# Nanobody substitutions against a HicB-like antitoxin

The surface this nanobody covers combines β-strands and loops, rich in glutamate and threonine, with an exposed phenylalanine and a neighbouring helical patch. It belongs to a HicB-like antitoxin domain-containing protein from Selenomonadaceae.

Target sequence: MKHYYPAVFETAEEGGYTVTIPDIEGCFTEGRTLEQAMWMAQDAIGCMLEGTDEKDYPRARGVKSVDTSEFADCFVTLVEFDRQIYEQRCRDILIAREQLAALA

Starting nanobody: QVQLQESGGGLVQPGGSLRLSCAASGFTISDYHMSWVRQAPGEGREWVSSILGFTGKTYYADSVKGRFTIARDNVKNTLYLLMDSLKSDDTAVYYCARENHAPGGPASWGQGTQVTVSS

The two are predicted to dock like this:
Amino acid sequence: MKHYYPAVFETAEEGGYTVTIPDIEGCFTEGRTLEQAMWMAQDAIGCMLEGTDEKDYPRARGVKSVDTSEFADCFVTLVEFDRQIYEQRCRDILIAREQLAALA
Amino acid sequence: QVQLQESGGGLVQPGGSLRLSCAASGFTISDYHMSWVRQAPGEGREWVSSILGFTGKTYYADSVKGRFTIARDNVKNTLYLLMDSLKSDDTAVYYCARENHAPGGPASWGQGTQVTVSS
Repeated sequence: MKHYYPAVFETAEEGGYTVTIPDIEGCFTEGRTLEQAMWMAQDAIGCMLEGTDEKDYPRARGVKSVDTSEFADCFVTLVEFDRQIYEQRCRDILIAREQLAALA
Repeated sequence: QVQLQESGGGLVQPGGSLRLSCAASGFTISDYHMSWVRQAPGEGREWVSSILGFTGKTYYADSVKGRFTIARDNVKNTLYLLMDSLKSDDTAVYYCARENHAPGGPASWGQGTQVTVSS
């Protein structure tokens, strides 16, 4: 099942973005590009929700309900989260790392 | 091998202060999001604070804002939690965590350090 969480993307001084997902406590990340920041936001959601039944996932507010007054140069967009896609990504990454370790 | 070792916990009176340390080895602390998490007896994990690896931006749970400060020393490869104005509700085992993210691999935790706030 796909879930959509609003996320605040704030421009970082170093370039790239920091990402805050207000409906998930402790869910913050960053990326050196917009593409990486979006990918990392999906990963951060998966990390924070690990072990939580989907029926108990935090409710997402609407994009327009997000208070951005604490952020300077930012925009709000939706981050799509799919638990099956997240778990497959984690498996693929572990396999790739095992293969690289074997080549060392 | 990835290792995290927490220290600096103890027994303090309400209103007291502590500094927790987390010595990291086997990885560079600034390459990862680092967090403090706490667990009181019989309860689940509670996120306390995080610092992002690239930007160094810091975040706090509402329950600790204004009282706790997360910091890191990249030269010593050590994470800190400075705790002020401690309350009985802060009693817990505090864990340092390297946040697991793709491509970061599985989450790594230290053994924890006990903080007890009691009169």

All structures are computed, and each substitution's effect is inferred from how a model rates the predicted interface, with nothing measured. Numbering runs sequentially along each chain, without an antibody scheme.

At the start, binder CDR2 lies against the strands around target Glu30, framework Trp47 rests on target Glu25, Gly26 and Phe28, and CDR3 reaches the helices. Each trial modifies the current lead, initially this design.

## Trial 1: H101S

Binder His101, in CDR3, only grazes target Met40 and Asp43. Serine scores level with the current lead and is not kept. It still brushes Met40, while binder Ala102 loses contact with target Trp39. The imidazole apparently contributes little here.

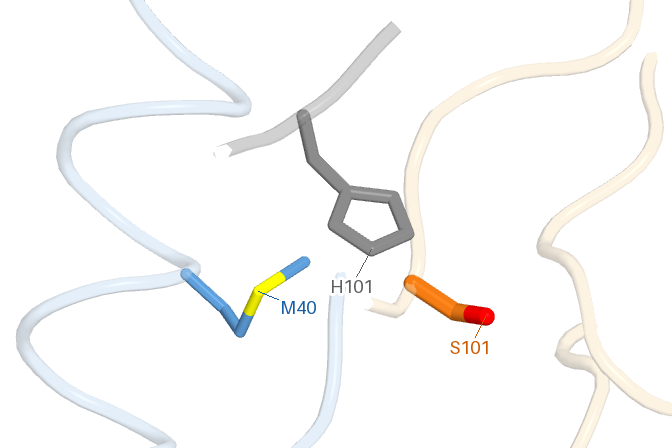
H101S near target Met40, with the old binder overlaid on the new pose, the old side chain gray, the new one orange and the target blue. The close-ups each come from a single predicted structure, whose polar contacts are dashed; the text follows the consensus of the predictions, so the two can differ.

## Trial 2: F54K

Binder Phe54, in CDR2, lies against target Glu14, Glu30 and Arg32, with a backbone hydrogen bond to Glu30. Lysine leaves predicted binding essentially unchanged, so Phe54 stays. Lys54 retains only the Glu30 interactions, and binder Ala102 leaves target Trp39. The aromatic ring seems dispensable.

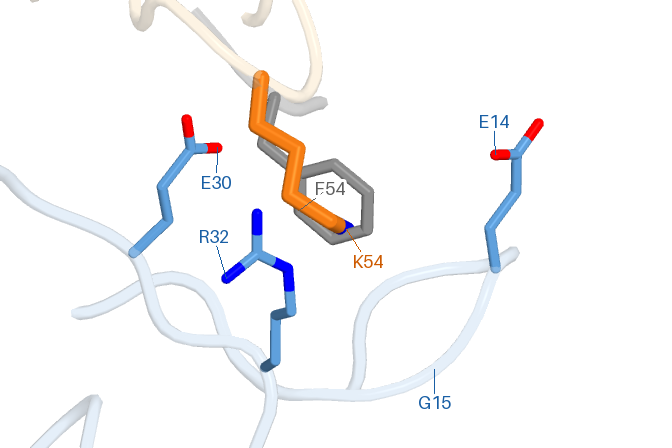
F54K beside target Glu14, Glu30 and Arg32.

## Trial 3: F54N

The same binder ring, spanning target Glu14 and Arg32, becomes a small polar asparagine. The variant scores about the same and is set aside. Packing and backbone bonding to target Glu30 persist, which may be enough, although binder Thr55 and Ala102 lose target Thr18 and Trp39, respectively.

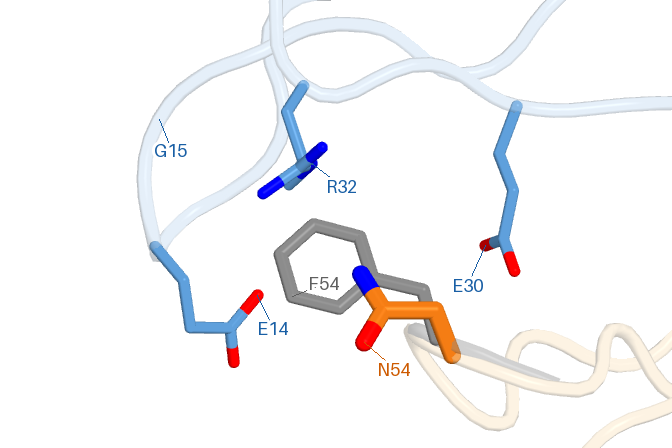
F54N with target Glu14, Gly15, Glu30 and Arg32.

## Trial 4: T55K

Binder Thr55, in CDR2, touches target Glu14, Thr18 and Glu30, bonding to Glu30 through both backbone and side chain. Lysine is predicted to bind worse and is dropped.

Lys55 reaches target Ala12 and the Gly15 backbone but loses the side-chain bond to Glu30. Binder Phe54 and Lys57 also shed some packing. New bonds from binder His101 to target Asp43 do not compensate, suggesting that a compact hydroxyl suits this site better than a long cation.

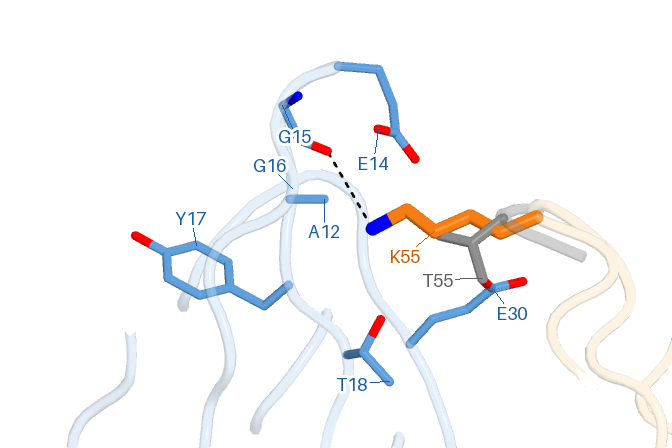
T55K among target Ala12, Glu14, Gly15, Thr18 and Glu30.

## Trial 5: Y59M/P106Y

Binder Tyr59, in CDR2, rests on target Phe28, while CDR3 Pro106 has no stable target contact. The pair scores below the current lead and is discarded. Met59 still meets Phe28, joined by binder Ser50, and Tyr106 finds no steady partner. Lost aromatic packing or an altered CDR3 shape could be responsible, but the trial cannot separate them.

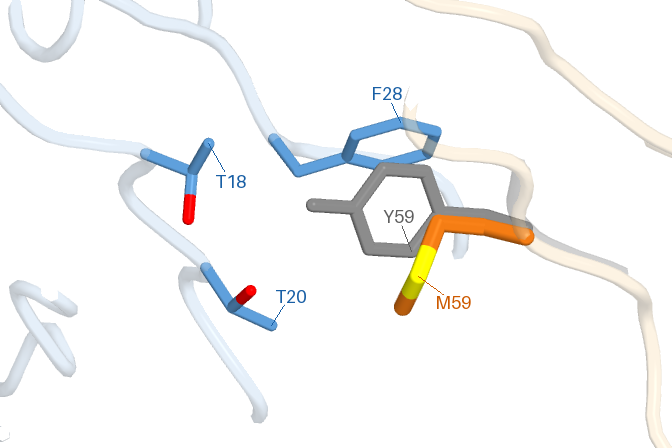
Y59M near target Thr18, Thr20 and Phe28.

## Trial 6: G104K

Binder Gly104, in CDR3, makes no lasting contact with the target. Lysine is expected neither to help nor to hurt, and glycine stays. The new side chain also stays unengaged, probably explaining the indifference.

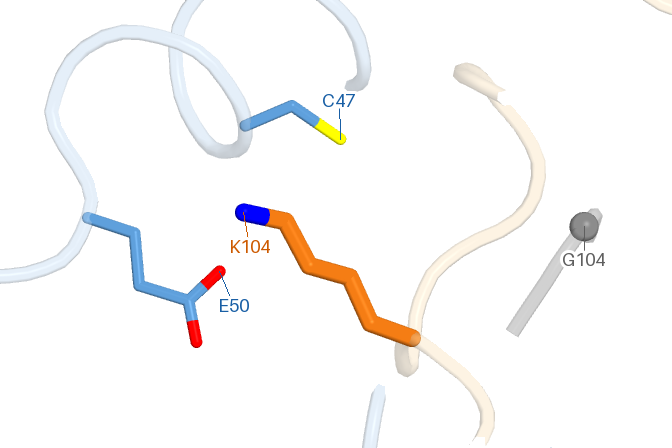
G104K near target Cys47 and Glu50, with the old binder overlaid on the new pose.

## Trial 7: F54A

Alanine removes the binder ring that covers target Glu14, Glu30 and Arg32. It scores on a par with the current lead, which stands. Only the backbone bond to Glu30 remains at this position, strengthening the inference that phenylalanine's packing adds little.

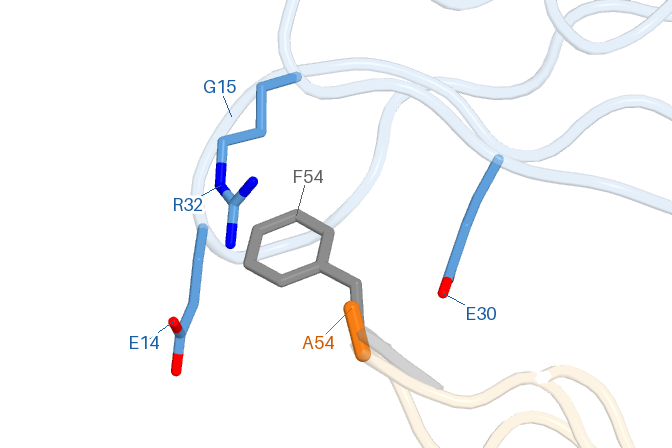
F54A facing target Glu14, Glu30 and Arg32.

## Trial 8: F54I/Y59I

Isoleucine replaces both binder Phe54, beside target Glu30, and binder Tyr59, on target Phe28. By the model, this variant is far less likely to bind, and it is dropped. No reliable pose emerges, so contacts cannot explain the loss. The tolerance seen at position 54 casts suspicion on Y59I, though β-branching at either site could matter.

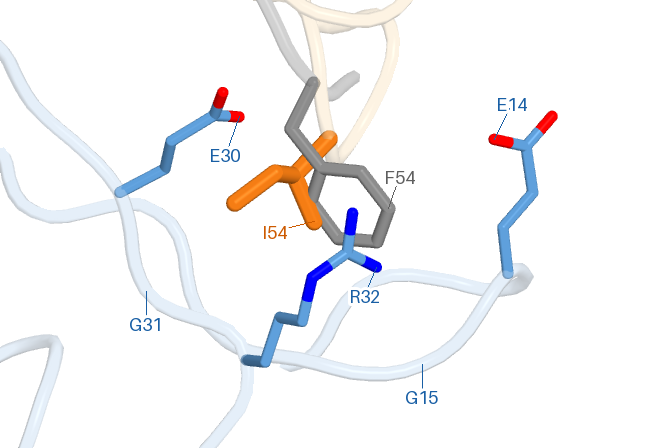
F54I near target Glu14, Glu30, Gly31 and Arg32.

## Trial 9: A102H

Binder Ala102, in CDR3, nestles against helical target residues Trp39 and Ile93. Histidine is predicted to bind about equally well and is not adopted. It trades that packing for glancing contact with target Asp43 and Arg97, so alanine's nonpolar contacts appear nonessential.

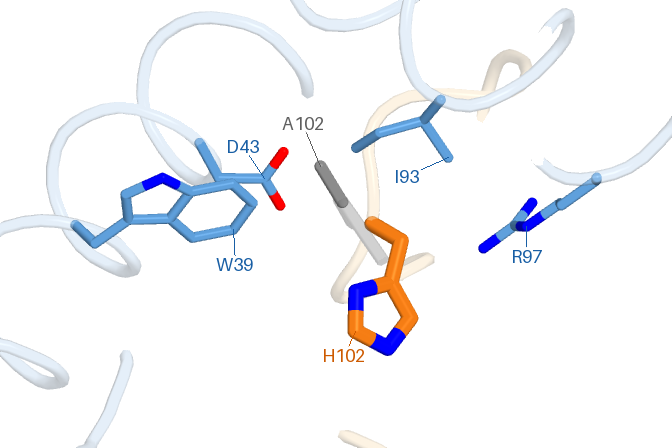
A102H among target Trp39, Asp43, Ile93 and Arg97.

## Trial 10: K57E/Y59I

In CDR2, binder Lys57 forms a salt bridge with target Glu10 and touches Thr18, while binder Tyr59 covers target Phe28. The double substitution scores far below the current lead and is rejected. The model cannot place the binder with confidence. Repulsion from Glu10 and loss of the aromatic ring are both plausible causes.

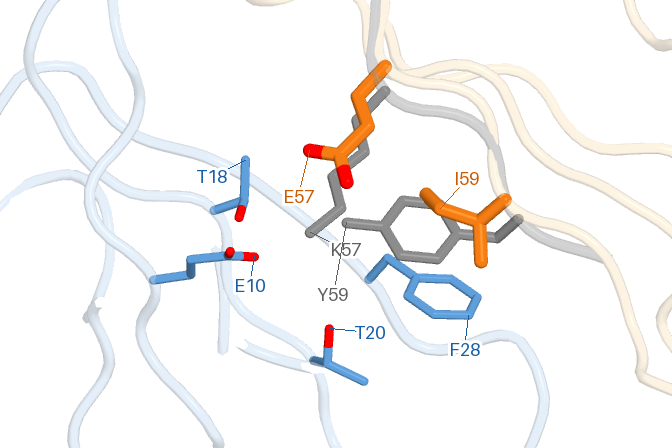
K57E/Y59I with target Glu10, Thr18, Thr20 and Phe28.

## Trial 11: K57F/Y59D

The same binder partners of target Glu10 and Phe28 now become phenylalanine and aspartate. Predicted binding is far worse, and both original residues stay. Again the pose is uncertain. Removing the salt bridge and putting a carboxylate beside a nonpolar ring could each be costly, but neither change is tested alone.

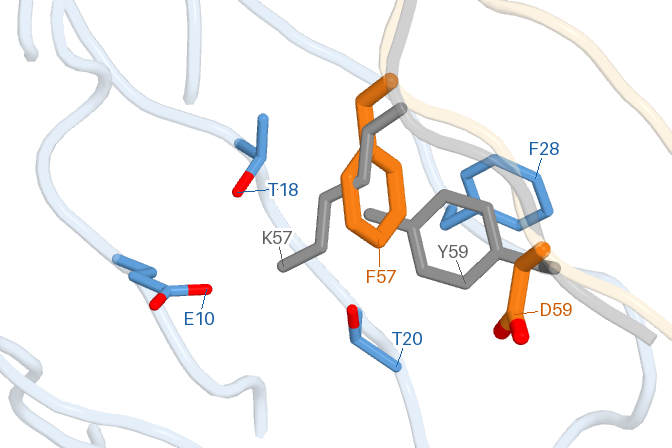
K57F/Y59D with target Glu10, Thr18, Thr20 and Phe28.

## Trial 12: F54R

Arginine takes the place of binder Phe54 against target Glu14, Glu30 and Arg32. It is predicted to bind better, and F54R enters the current lead.

Arg54 keeps the backbone bond to Glu30, lies along Arg32 and hydrogen-bonds to the backbone of target Gly15 and Gly31. Since lysine, asparagine and alanine make no difference, neither positive charge nor removal of the ring seems sufficient. The likely advantage is the reach and geometry of the guanidinium group, which can bridge backbone carbonyls.

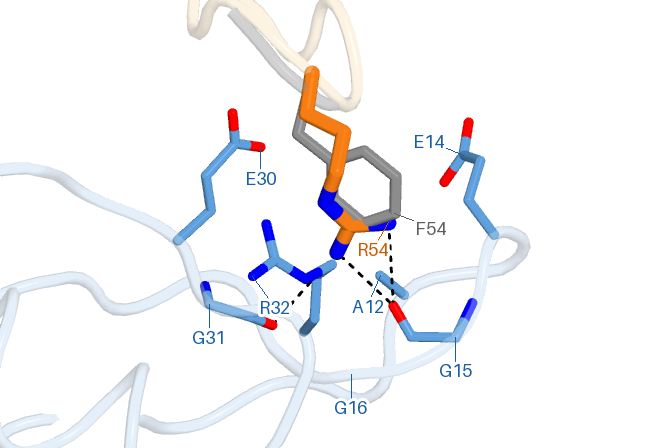
F54R among target Glu14, Gly15, Glu30, Gly31 and Arg32.

## Trial 13: L52T

Binder Leu52, in CDR2, sits against target Thr18, Phe28, Thr29 and Glu30. Threonine is expected to hurt greatly, so leucine is retained. Thr52 touches only Glu30, and binder Thr55 loses its packing there. The shorter, polar side chain probably leaves the centre of the strand surface underfilled.

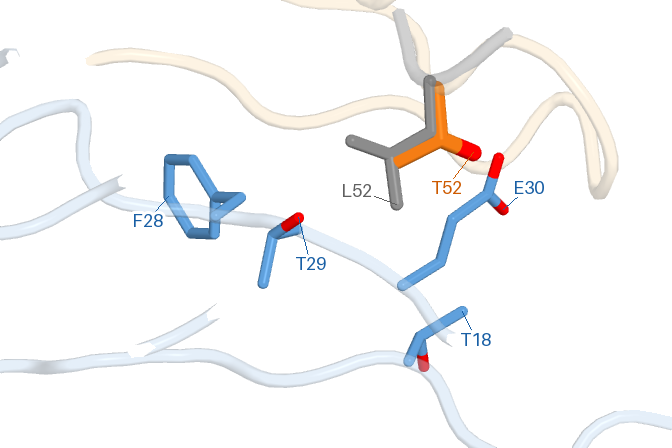
L52T over target Thr18, Phe28, Thr29 and Glu30.

## Trial 14: H33N

Binder His33, in CDR1, contacts target Thr29 in the starting design but only skims target Phe28 in the current lead. Asparagine scores above that lead and is carried forward with F54R. Asn33 hydrogen-bonds to Thr29, and binder Arg54 gains a bond to the backbone of target Glu14. The smaller amide may fit this polar spot more readily than the ring.

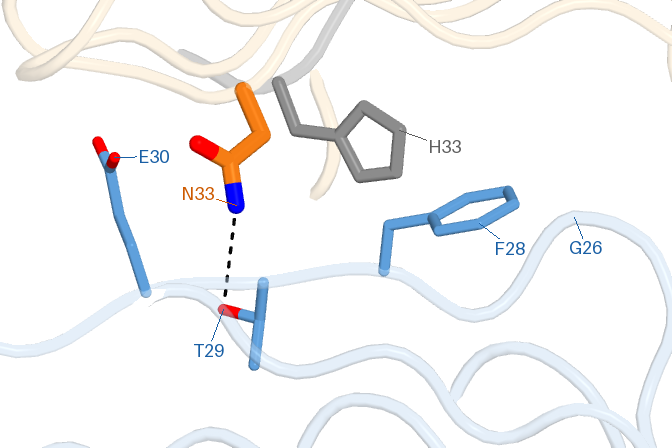
H33N beside target Gly26, Phe28, Thr29 and Glu30.

## Trial 15: E99M/P103G

Neither Glu99 nor Pro103, both in binder CDR3, consistently touches the target. With both replaced, the model finds binding more likely, and the pair joins the current lead.

Met99 lightly meets target Cys47 and Met48, the Gly103 backbone bonds to target Asp43, and binder Pro106 settles against target Glu50. Glycine may let the loop approach the helix, while methionine removes a negative charge near an acidic surface. The credit belongs to the pair.

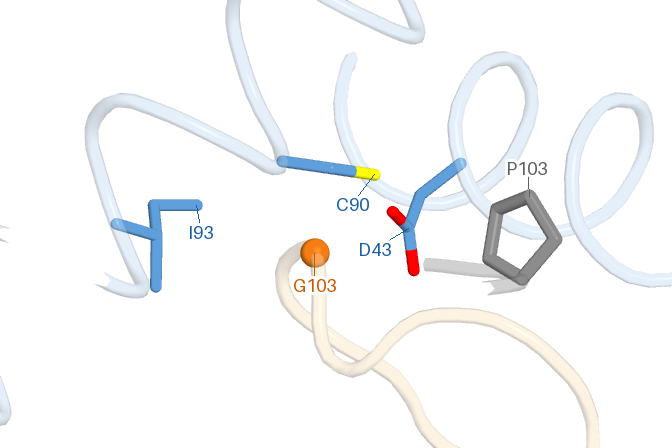
P103G near target Asp43, Cys90 and Ile93, with the old binder overlaid on the new pose.

## Trial 16: A102L

Binder Ala102 now touches target Trp39 and makes backbone hydrogen bonds to target Asp43 and Arg97. Leucine scores about the same and is not kept. It shifts to target Met40 and keeps the Asp43 bond but loses that to Arg97. Binder Met99 gains packing against target Cys47, and the backbone of binder His101 bonds to Asp43, so gains and losses may cancel.

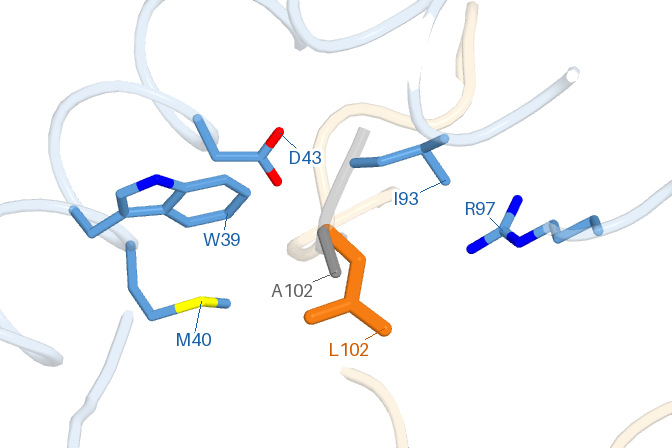
A102L among target Trp39, Met40, Asp43 and Arg97.

## Final design: H33N/F54R/E99M/P103G

The best design comes from trial 15. It is predicted to bind far better than the start, with a confidently modelled interface.

Final nanobody: QVQLQESGGGLVQPGGSLRLSCAASGFTISDYNMSWVRQAPGEGREWVSSILGRTGKTYYADSVKGRFTIARDNVKNTLYLLMDSLKSDDTAVYYCARMNHAGGGPASWGQGTQVTVSS

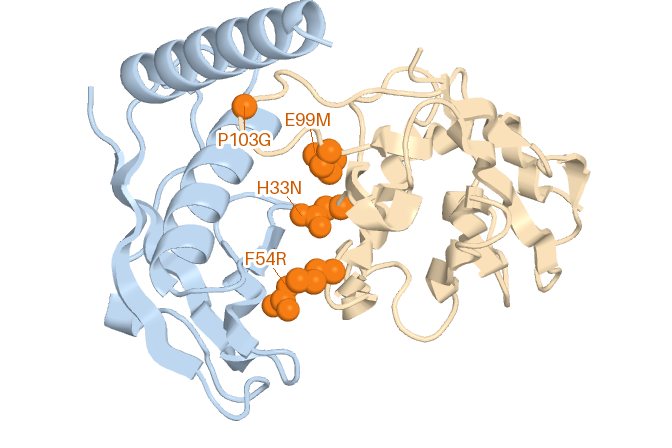
The final complex, with the target pale blue, the binder pale orange and side chains that differ from the start as orange spheres.

## What this target wants from a binder

The predictions favor a CDR2 anchored on the target's strands: bulky, nonpolar Leu52 at the centre, the Thr55 hydroxyl at target Glu30, and backbone bonds to Glu30 from binder positions 53 to 55. Positive Lys57 opposite target Glu10 and aromatic Tyr59 on target Phe28 also look important, though that evidence comes from paired substitutions. Binder Trp47 shares the Phe28 patch but is untested.

Binder position 54 tolerates several side chains, with arginine preferred despite the like charge of target Arg32. Asparagine is favored over histidine at binder position 33, although its bond to target Thr29 is not evident in the final model. In CDR3, the predictions favor Met99 with Gly103 and a backbone that reaches target Asp43, while the side chains tried at 101, 102 and 104 matter little.

By the model, the changes to avoid are a small polar residue at binder position 52, a long lysine at 55, and combinations that remove Tyr59, with or without Lys57.